# Nanobody edits at a helix and strand of a Bacillota nucleotidyltransferase domain

## The target and its site

The target was a nucleotidyltransferase domain-containing protein from Bacillota, possibly one domain of a longer chain. Its site comprised a helical face from Ile68 to Glu80, the following loop, and a strand from Ile88 to Leu90. The binder was a 118-residue nanobody, numbered sequentially along its chain.

Target sequence: MPEASSDSRKNNSKARNTDLGEPISSLVHILSQVSEIERVILFGSRARGDHEERSDIDLAVDAPNMEIAKWDETCLLMAENSKTLLAIDLIWLQRAPNRLVQRIQSEGVIVFERENQSIH

Starting binder: EVQLVESGGGLVQPGGSLRLSCAASDYTFSELVFGWYRQAPGKGREFVAAIYRDGSGSYADSVKGRFTISRDNSKNTVYLQMNSLRAEDTAVYYCAAVRSIYVGRPYWGQGTQVTVSS

Modelled complex:
């Protein structure tokens, strides 16, 4: 009955890091087309793996050089092109409250990273 | 919660003008990004214009030079000035809003009919 931790079996899945599934994969694709976005980070219950089918989608956007008008454009782009009825909590990391930033850092999973900037 | 109410639709002749309004009920108007969308019978909804918090906007190619989006933060209202109207502009026009700080689901108005016919 009380077997060894099941966390290692869950953590062997690539779904946490690279295999996102719908609707998350489509949303990440939309964001990846915005050149100012350096990373997209999944957080919340879907990143922890304890979500339900109707859980919100929590995405943080790392865009340190983005201007406010471009963020506004990005929000509308997501709303226009999203195919999901699920709520999307889209957080601009550089403008988020510190406690939320700490939560994202502790539980978040990077689901997109722009390679040109971080590899050198 | 944001409620959006469109007005100003109607029947107009080709070449005419019409001004649509979108009144927002939420005192956080300055945090919102707005768009106008339209849907003709039997067609999908299409983007028309957007206005951002800094007053800049973007337009679909089909309406550039004819339509102007603007916002008046003191009246919590977004406008779409439509000039040189054509039959293909006939549609139900919808105002949409999203929050620019923490995006949830978009808010939609109920629509206002624009008919361009001689």
């Amino acid at each position: 009955m009380p077997e060894a931790s099941s966390d290692s079996r869950k953590n062997n899945s690539k779904a946490r890091n690279t295999d996102l599934g719908e609707p998350i994969s489509s949303l990440v694709h939309i964001l990846s087309q915005v050149s100012e976005i350096e990373r997209v980070i999944l957080f919340g219950s879907r990143a922890r793996g304890d979500h339900e089918e109707r859980s919100d989608i929590d995405l943080a956007v790392d865009a340190p050089n983005m201007e406010i008008a471009k963020w506004d454009e990005t929000c509308l782009l997501m709303a226009e092109n999203s195919k999901t009825l699920l709520a999307i909590d889209l957080i601009w990391l550089q403008r988020a409250p510190n406690r939320l930033v700490q939560r994202i850092q502790s539980e978040g999973v990077i689901v997109f990273e722009r390679e040109n900037q971080s590899i050198h | 919660e944001v409620q959006l109410v469109e007005s100003g639709g109607g029947l107009v002749q080709p070449g005419g003008s019409l001004r649509l309004s979108c009144a927002a009920s939420d005192y956080t108007f300055s945090e919102l990004v707005f768009g106008w969308y339209r849907q003709a019978p039997g067609k999908g909804r299409e983007f028309v214009a957007a206005i951002y918090r800094d007053g800049s906007g973007s337009y679909a190619d089909s309406v550039k030079g004819r339509f102007t989006i603007s916002r008046d933060n003191s009246k919590n209202t977004v406008y779409l000035q439509m000039n040189s109207l054509r039959a293909e502009d006939t549609a139900v026009y919808y105002c949409a809003a999203v929050r620019s700080i923490y995006v949830g689901r978009p808010y939609w108005g109920q629509g206002t009919q624009v008919t361009v016919s001689s």

All structures and outcomes were computed, and no affinity was measured. Each candidate carried edits to the best binder so far, called the reference, and was compared with it.

Initially, binder Val33 in CDR1 lay against target Asp72 and Leu76, and framework Tyr37 against target Glu80. In CDR2, Tyr52 and Arg53 converged on target Asp72, while CDR3 reached across target Trp71, Cys75, Leu76, Ala79 and Leu90.

## The margins of the interface and CDR2

With Gly35Leu in CDR1 and Gly104Ala in CDR3, the binder was predicted to bind less readily. The glycines had only grazed target Leu76 and Ile88, respectively, and the candidate could not be placed reliably. Added bulk may have caused crowding, but the edits were not separated.

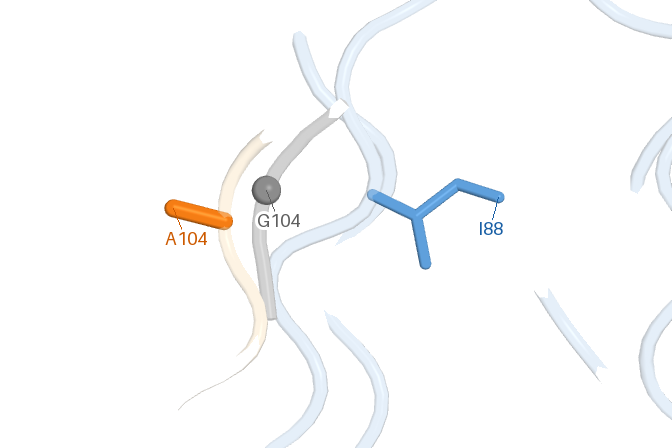
Gly104Ala near target Ile88, overlaid on the earlier pose, with old side chains gray, new ones orange and target residues blue throughout the close-ups. These views use one predicted model apiece and draw its polar contacts as dashes; the discussion ignores those that don't recur across predictions.

Set against the reference, the Tyr52Asn, Asp54Glu and Ser100Pro candidate was inferior in predicted binding. Binder Tyr52 had rested on target Asp72 and Glu73, Asp54 had skimmed target Ala69, and Ser100 had hydrogen-bonded to target Trp71 through a backbone group. No dependable pose emerged. Losing the aromatic ring or stiffening CDR3 with proline could each have contributed.

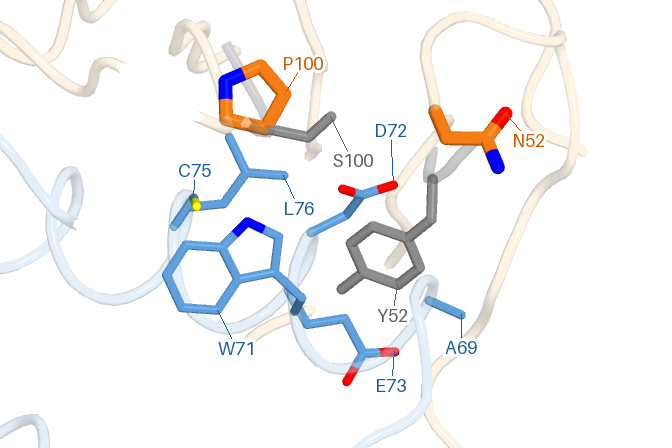
Tyr52Asn and Ser100Pro with target Trp71, Asp72, Glu73 and nearby helix residues.

## CDR3 between helix and strand

The Val98Ile and Gly104Ala candidate behaved as an improved binder in the model and became the reference. The pose shifted, and binder residue 98 kept target Cys75 and Leu76 but left Ala79. Binder Ala104 now met target Trp71, Cys75 and Leu90 and formed a backbone hydrogen bond with Leu90, although binder Arg53 lost some contact with target Asp72.

Small hydrocarbon side chains plausibly suited this nonpolar patch, but neither edit could be credited alone. The result did suggest that Leu35, rather than Ala104, had hampered the first candidate.

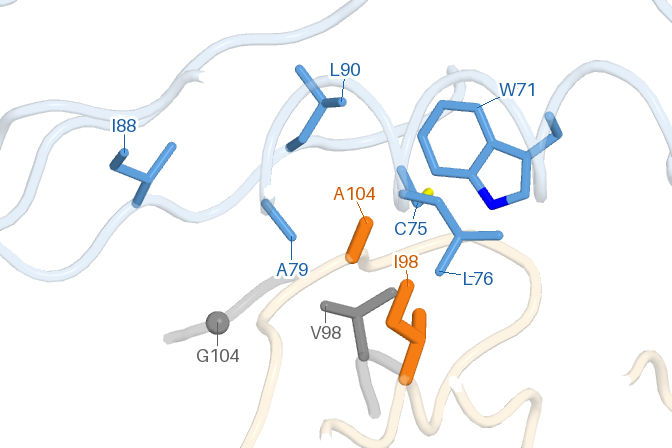
Val98Ile and Gly104Ala among target Trp71, Cys75, Leu76, Ala79, Ile88 and Leu90.

The Ile98Val, Ile101Gly and Tyr102His candidate was predicted to bind far better, and all three edits were carried forward. In another shifted pose, binder Val98 regained target Ala79 and left Cys75, and binder Arg53 recovered its contacts with target Asp72. Binder Ile101 had only brushed target Trp71, Trp92 and Arg95, whereas Gly101 bonded backbone to backbone with target Leu90. Binder Tyr102 had made a backbone bond with target Trp92 and lain against Arg95 to Pro97; His102 instead hydrogen-bonded to target Asp89.

Glycine's flexibility and histidine's polar ring may together have let CDR3 settle along the strand, although their shares were unresolved.

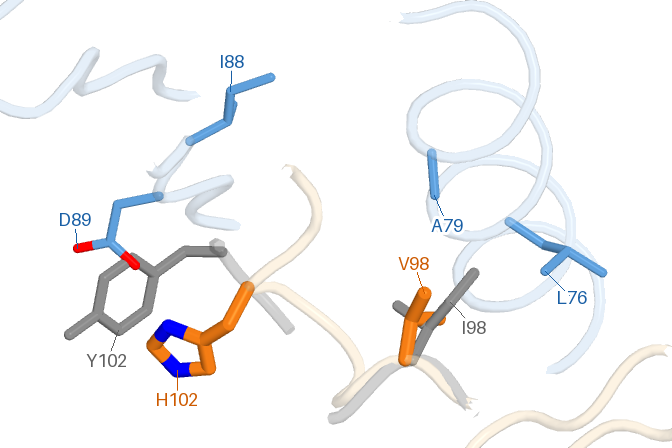
Tyr102His and Ile98Val with target Leu76, Ala79, Ile88 and Asp89, the old binder overlaid on the new pose.

## The contacts around target Asp72 and the CDR3 flank

Predicted engagement by the Val33Met and Arg105Val candidate waned sharply. Binder Val33 had sat against target Asp72 and Leu76, and Arg105 against target Leu85 in the loop. The new complex was too uncertain to interpret, so a poor fit of the longer methionine could not be distinguished from the loss of arginine's reach.

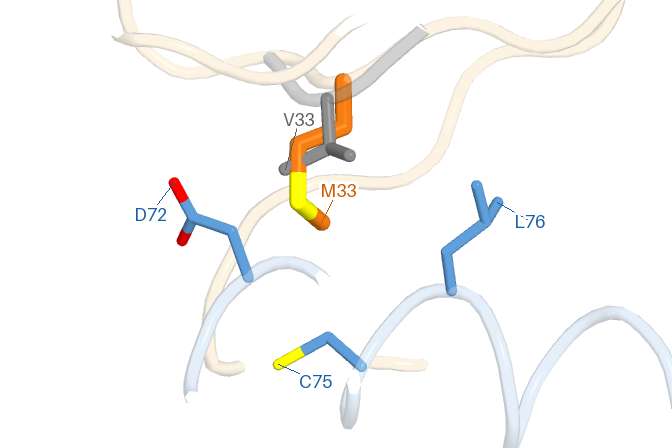
Val33Met beside target Asp72, Cys75 and Leu76.

Carrying Asp54Ser, Gly101Pro and Arg105Lys, the binder was expected to bind much less readily. Binder Asp54 had been at the fringe of target Ile68 and Ala69, Gly101 bonded to target Leu90, and Arg105 touching target Leu85. No credible pose resulted. Proline restricts the backbone and lacks an amide hydrogen, which made it a plausible, though unisolated, cause.

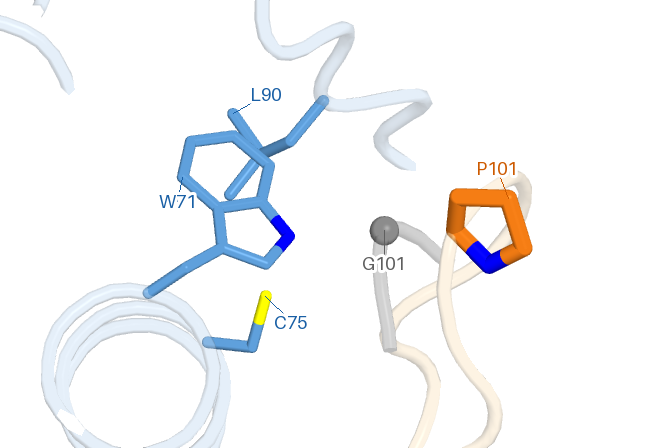
Gly101Pro overlaid on the earlier pose near target Trp71, Cys75 and Leu90.

Against the reference, the Val33Thr and Arg53Gln candidate was far inferior in computed binding and had no reliable placement. Binder Arg53 had touched target Ile68 and held Asp72 by a salt bridge and a backbone hydrogen bond. Neutral glutamine could not reproduce the charge pairing, while threonine put a hydroxyl where valine had met target Asp72 and Leu76. Either change might have been costly.

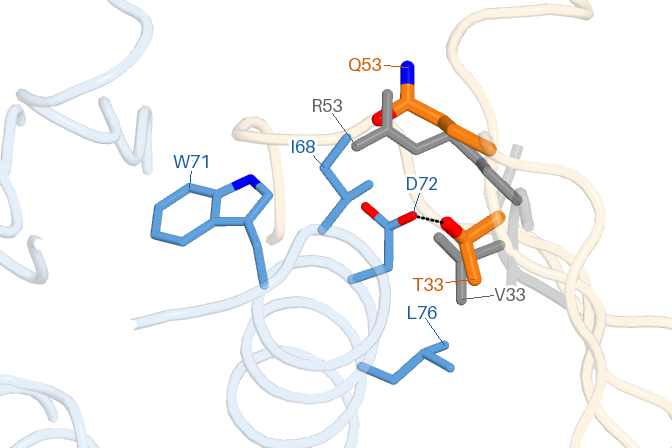
Arg53Gln and Val33Thr with target Ile68, Trp71, Asp72 and Leu76.

The Val33His candidate was modelled as a severely compromised binder. No trustworthy pose replaced the valine's contacts with target Asp72 and Leu76. As a lone edit, it showed that position 33 was sensitive, perhaps because a polar ring fitted poorly in the space of a compact aliphatic group.

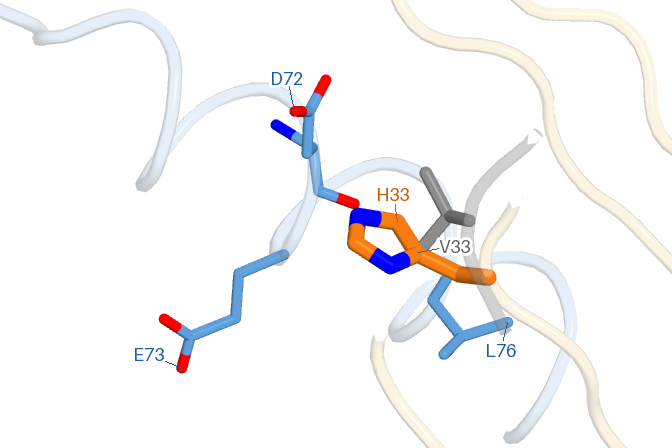
Val33His beside target Asp72, Glu73 and Leu76.

## Along the helical face

The Pro106Met candidate was predicted to bind better and became the reference. Near the end of CDR3, proline had touched only target Ala79, whereas methionine spanned Leu76, Ala79 and Glu80. Its long, flexible, nonpolar side chain probably covered more of the helix. That apparently outweighed the contacts lost by binder Val33, Val103 and Arg105 with target Leu76, Leu90 and Leu85, respectively.

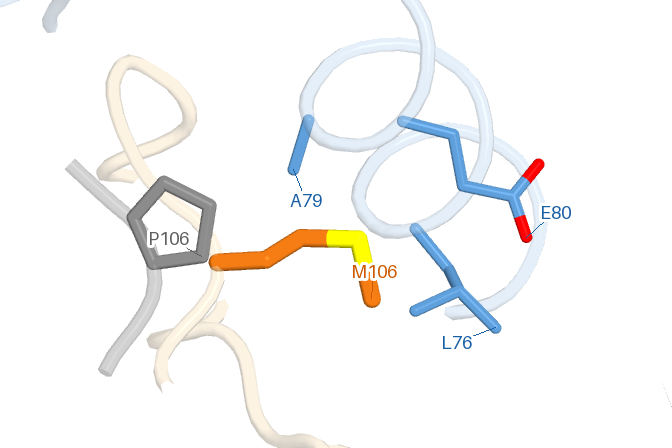
Pro106Met against target Leu76, Ala79 and Glu80.

Computed engagement by the Tyr52Glu candidate fell steeply. The binder's tyrosine had covered target Ala69, Asp72 and Glu73, and the candidate found no convincing pose. Glutamate removed the ring and introduced negative charge beside acidic target residues, so both lost packing and repulsion were likely.

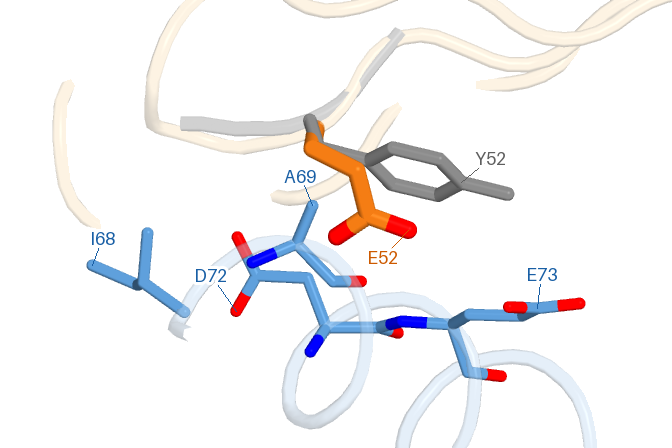
Tyr52Glu overlaid on the earlier pose near target Ile68, Ala69, Asp72 and Glu73.

With Val33Pro, the binder was predicted to bind far less readily. The pose shifted, and residue 33 exchanged target Asp72 for Leu76. Binder Tyr52 and Val98 gained contacts with target Leu76 and Cys75, respectively, but binder Tyr37 lost its hydrogen bond to target Glu80. Proline was small and nonpolar like valine, which suggested that shape and backbone geometry also mattered here.

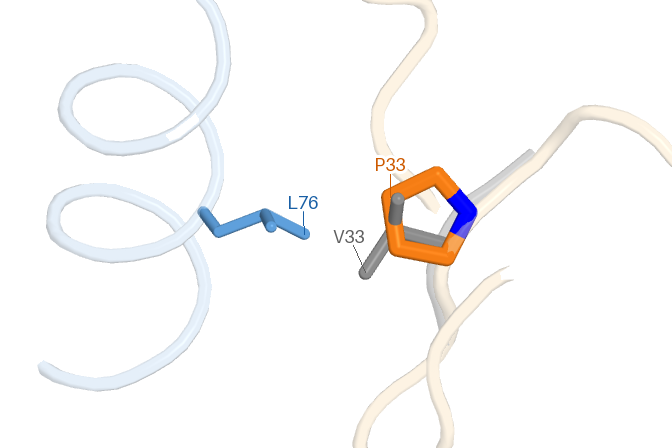
Val33Pro near target Leu76, the old binder overlaid on the new pose.

## The tip of CDR3

The Ser100Asp candidate was about level with the reference in predicted binding and was not retained. Serine had hydrogen-bonded to target Trp71 and Asp72, whereas aspartate kept only the Trp71 bond, as expected for a carboxylate facing another acid. New contacts of binder Val98 with target Cys75 and binder Val103 with target Leu90 may have compensated.

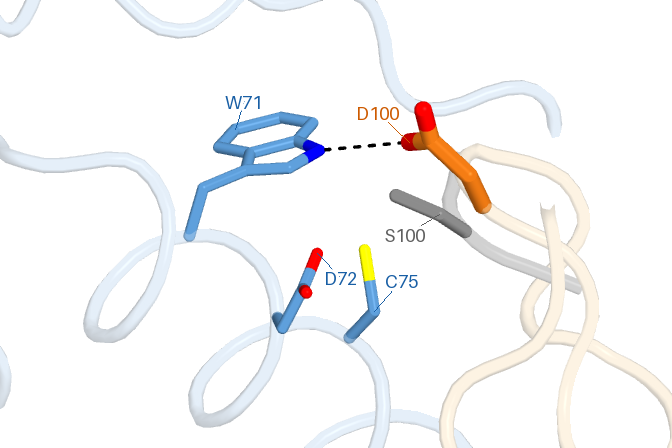
Ser100Asp with target Trp71, Asp72 and Cys75.

The His102Arg candidate behaved in the model as roughly equivalent to the reference, so histidine stayed. Arginine replaced the hydrogen bond to target Asp89 with salt bridges to Asp56 and Asp89, while binder Arg53 and Asp54 lost touch with target Ile68. That loss, or the cost of desolvating the charges, may have offset the new pairing.

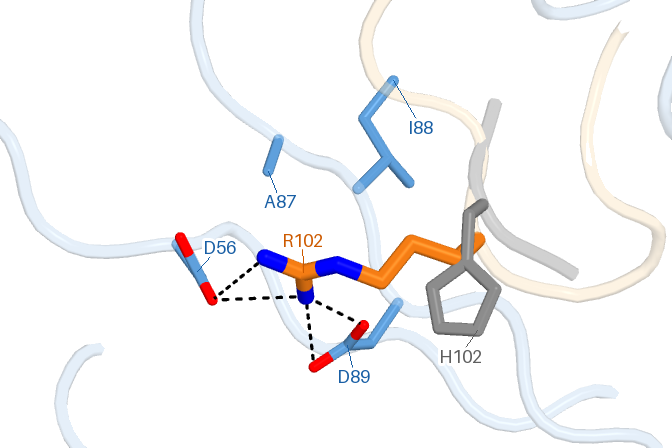
His102Arg with target Asp56, Ala87, Ile88 and Asp89.

The Gly101Ser candidate was expected to bind far worse. Glycine's backbone bond to target Leu90 disappeared, and serine only grazed Leu90 and Ile91 in a shifted pose. Binder Val98 gained target Cys75, but binder Ser100 lost its bond to target Trp71 and binder Val103 its packing against target Ile88. The loop apparently needed either the close approach or the backbone angles that glycine allows.

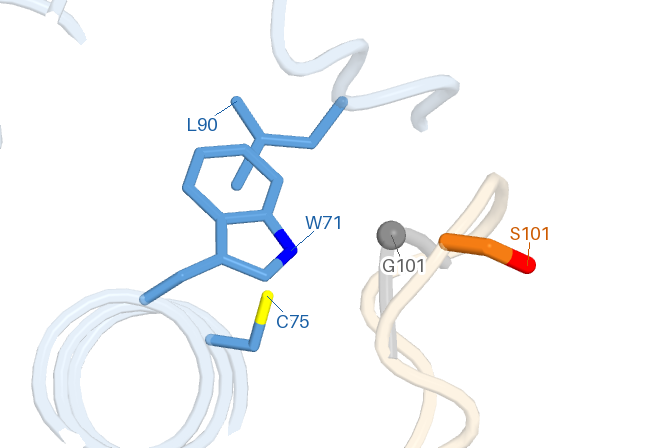
Gly101Ser near target Trp71, Cys75 and Leu90.

## The loops across the site

Modelled engagement by the Tyr52Trp and Met106Ser candidate dropped greatly, leaving no well-defined pose. The edits enlarged the binder's ring over target Ala69, Asp72 and Glu73 and shortened the side chain that had spanned target Leu76, Ala79 and Glu80. Losing methionine's coverage was a plausible cause, so tryptophan could not be judged separately.

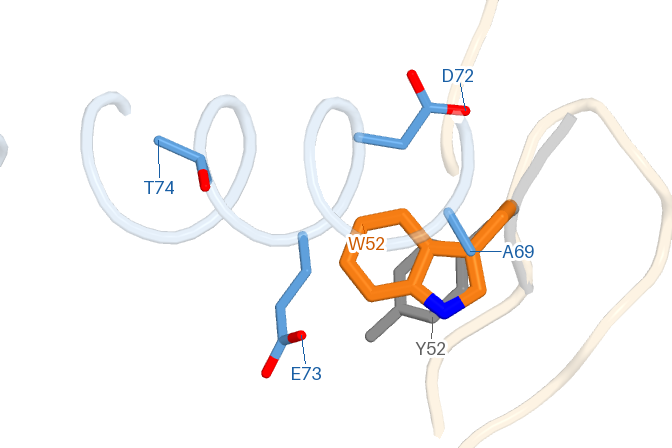
Tyr52Trp overlaid on the earlier pose near target Ala69, Asp72, Glu73 and Thr74.

Bearing Val33Ile, Gly101Pro and His102Arg, the binder was predicted to bind much less readily. Binder Ile33 kept target Asp72 and added Cys75, Pro101 kept the backbone bond to target Leu90 and added Ile91, and Arg102 again paired with target Asp56 and Asp89. Binder Ser100, however, lost its bond to target Asp72, and binder Val103 left target Met78.

The contacts did not readily explain so large a decline. Because arginine alone had been neutral, isoleucine or proline was the likelier cause.

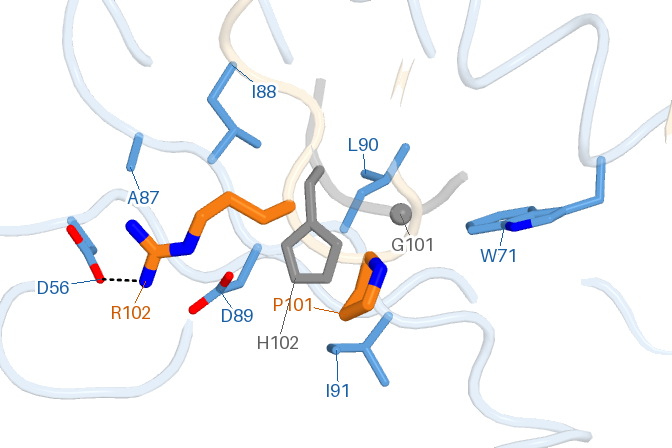
Gly101Pro and His102Arg with target Asp56, Trp71 and Ala87 to Ile91.

Compared with the reference, the Asp54Ser and Gly101Pro candidate was far inferior in predicted binding. Binder residue 54 gave up target Ile68 and made no lasting contact. Binder Pro101 lacked the bond to target Leu90 and merely skimmed Trp71, Leu90 and Ile91. Binder Arg53 also left target Ile68, and binder Val103 left target Met78. Both ends of this contact region seemed to loosen, so neither edit could be blamed alone.

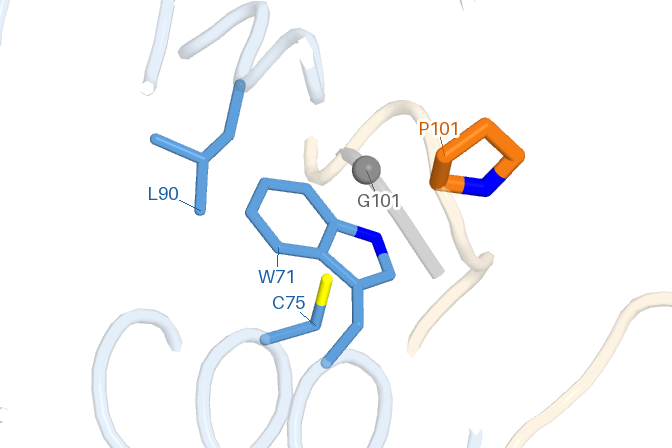
Gly101Pro beside target Trp71, Cys75 and Leu90.

The Asp54Ile candidate behaved as a heavily compromised binder in the model. Isoleucine kept the contact with target Ile68 and added Ala69, so the contacts did not explain the result. Aspartate may have supported the CDR2 turn in a way that a branched hydrophobic residue could not.

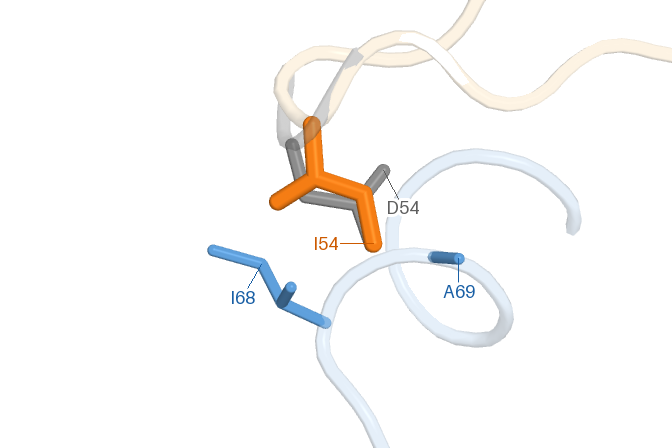
Asp54Ile against target Ile68 and Ala69.

## The assembled interface

The best design carried Ile101Gly, Tyr102His, Gly104Ala and Pro106Met. It was predicted to bind far better than the start, with moderate confidence in its interface.

Final binder: EVQLVESGGGLVQPGGSLRLSCAASDYTFSELVFGWYRQAPGKGREFVAAIYRDGSGSYADSVKGRFTISRDNSKNTVYLQMNSLRAEDTAVYYCAAVRSGHVARMYWGQGTQVTVSS

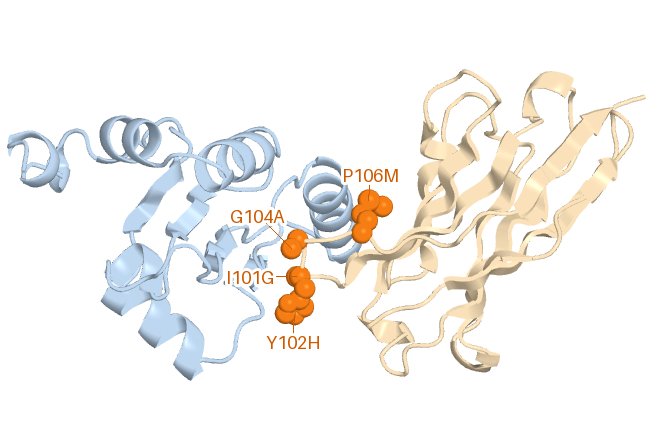
The final complex, with the target pale blue, the binder pale orange and side chains that differ from the start as orange spheres.

At the acidic end of the target helix, the predictions favored a binder with compact Val33 against Asp72, aromatic Tyr52 over Ala69, Asp72 and Glu73, positive Arg53 paired with Asp72, and Asp54 beside Ile68. Farther along, they favored nonpolar Val98 and long, flexible Met106 over target Leu76 and Ala79, with binder Tyr37 hydrogen-bonded to target Glu80.

At the strand, they favored backbone pairing of binder Gly101 with target Leu90 and binder Val103 with target Ile88. Val103 also covered target Cys75 and Met78, and small Ala104 lay against target Ala87 and Ile88. Polar binder positions allowed some choice: serine or aspartate at 100 facing target Trp71, and histidine or arginine at 102 facing target Asp89.

The predictions argued against histidine or proline at binder position 33, glutamate at 52, isoleucine at 54 and serine at 101. Proline at 101 was also suspect, though never tested alone. Extra contacts or salt bridges did not by themselves secure better predicted binding.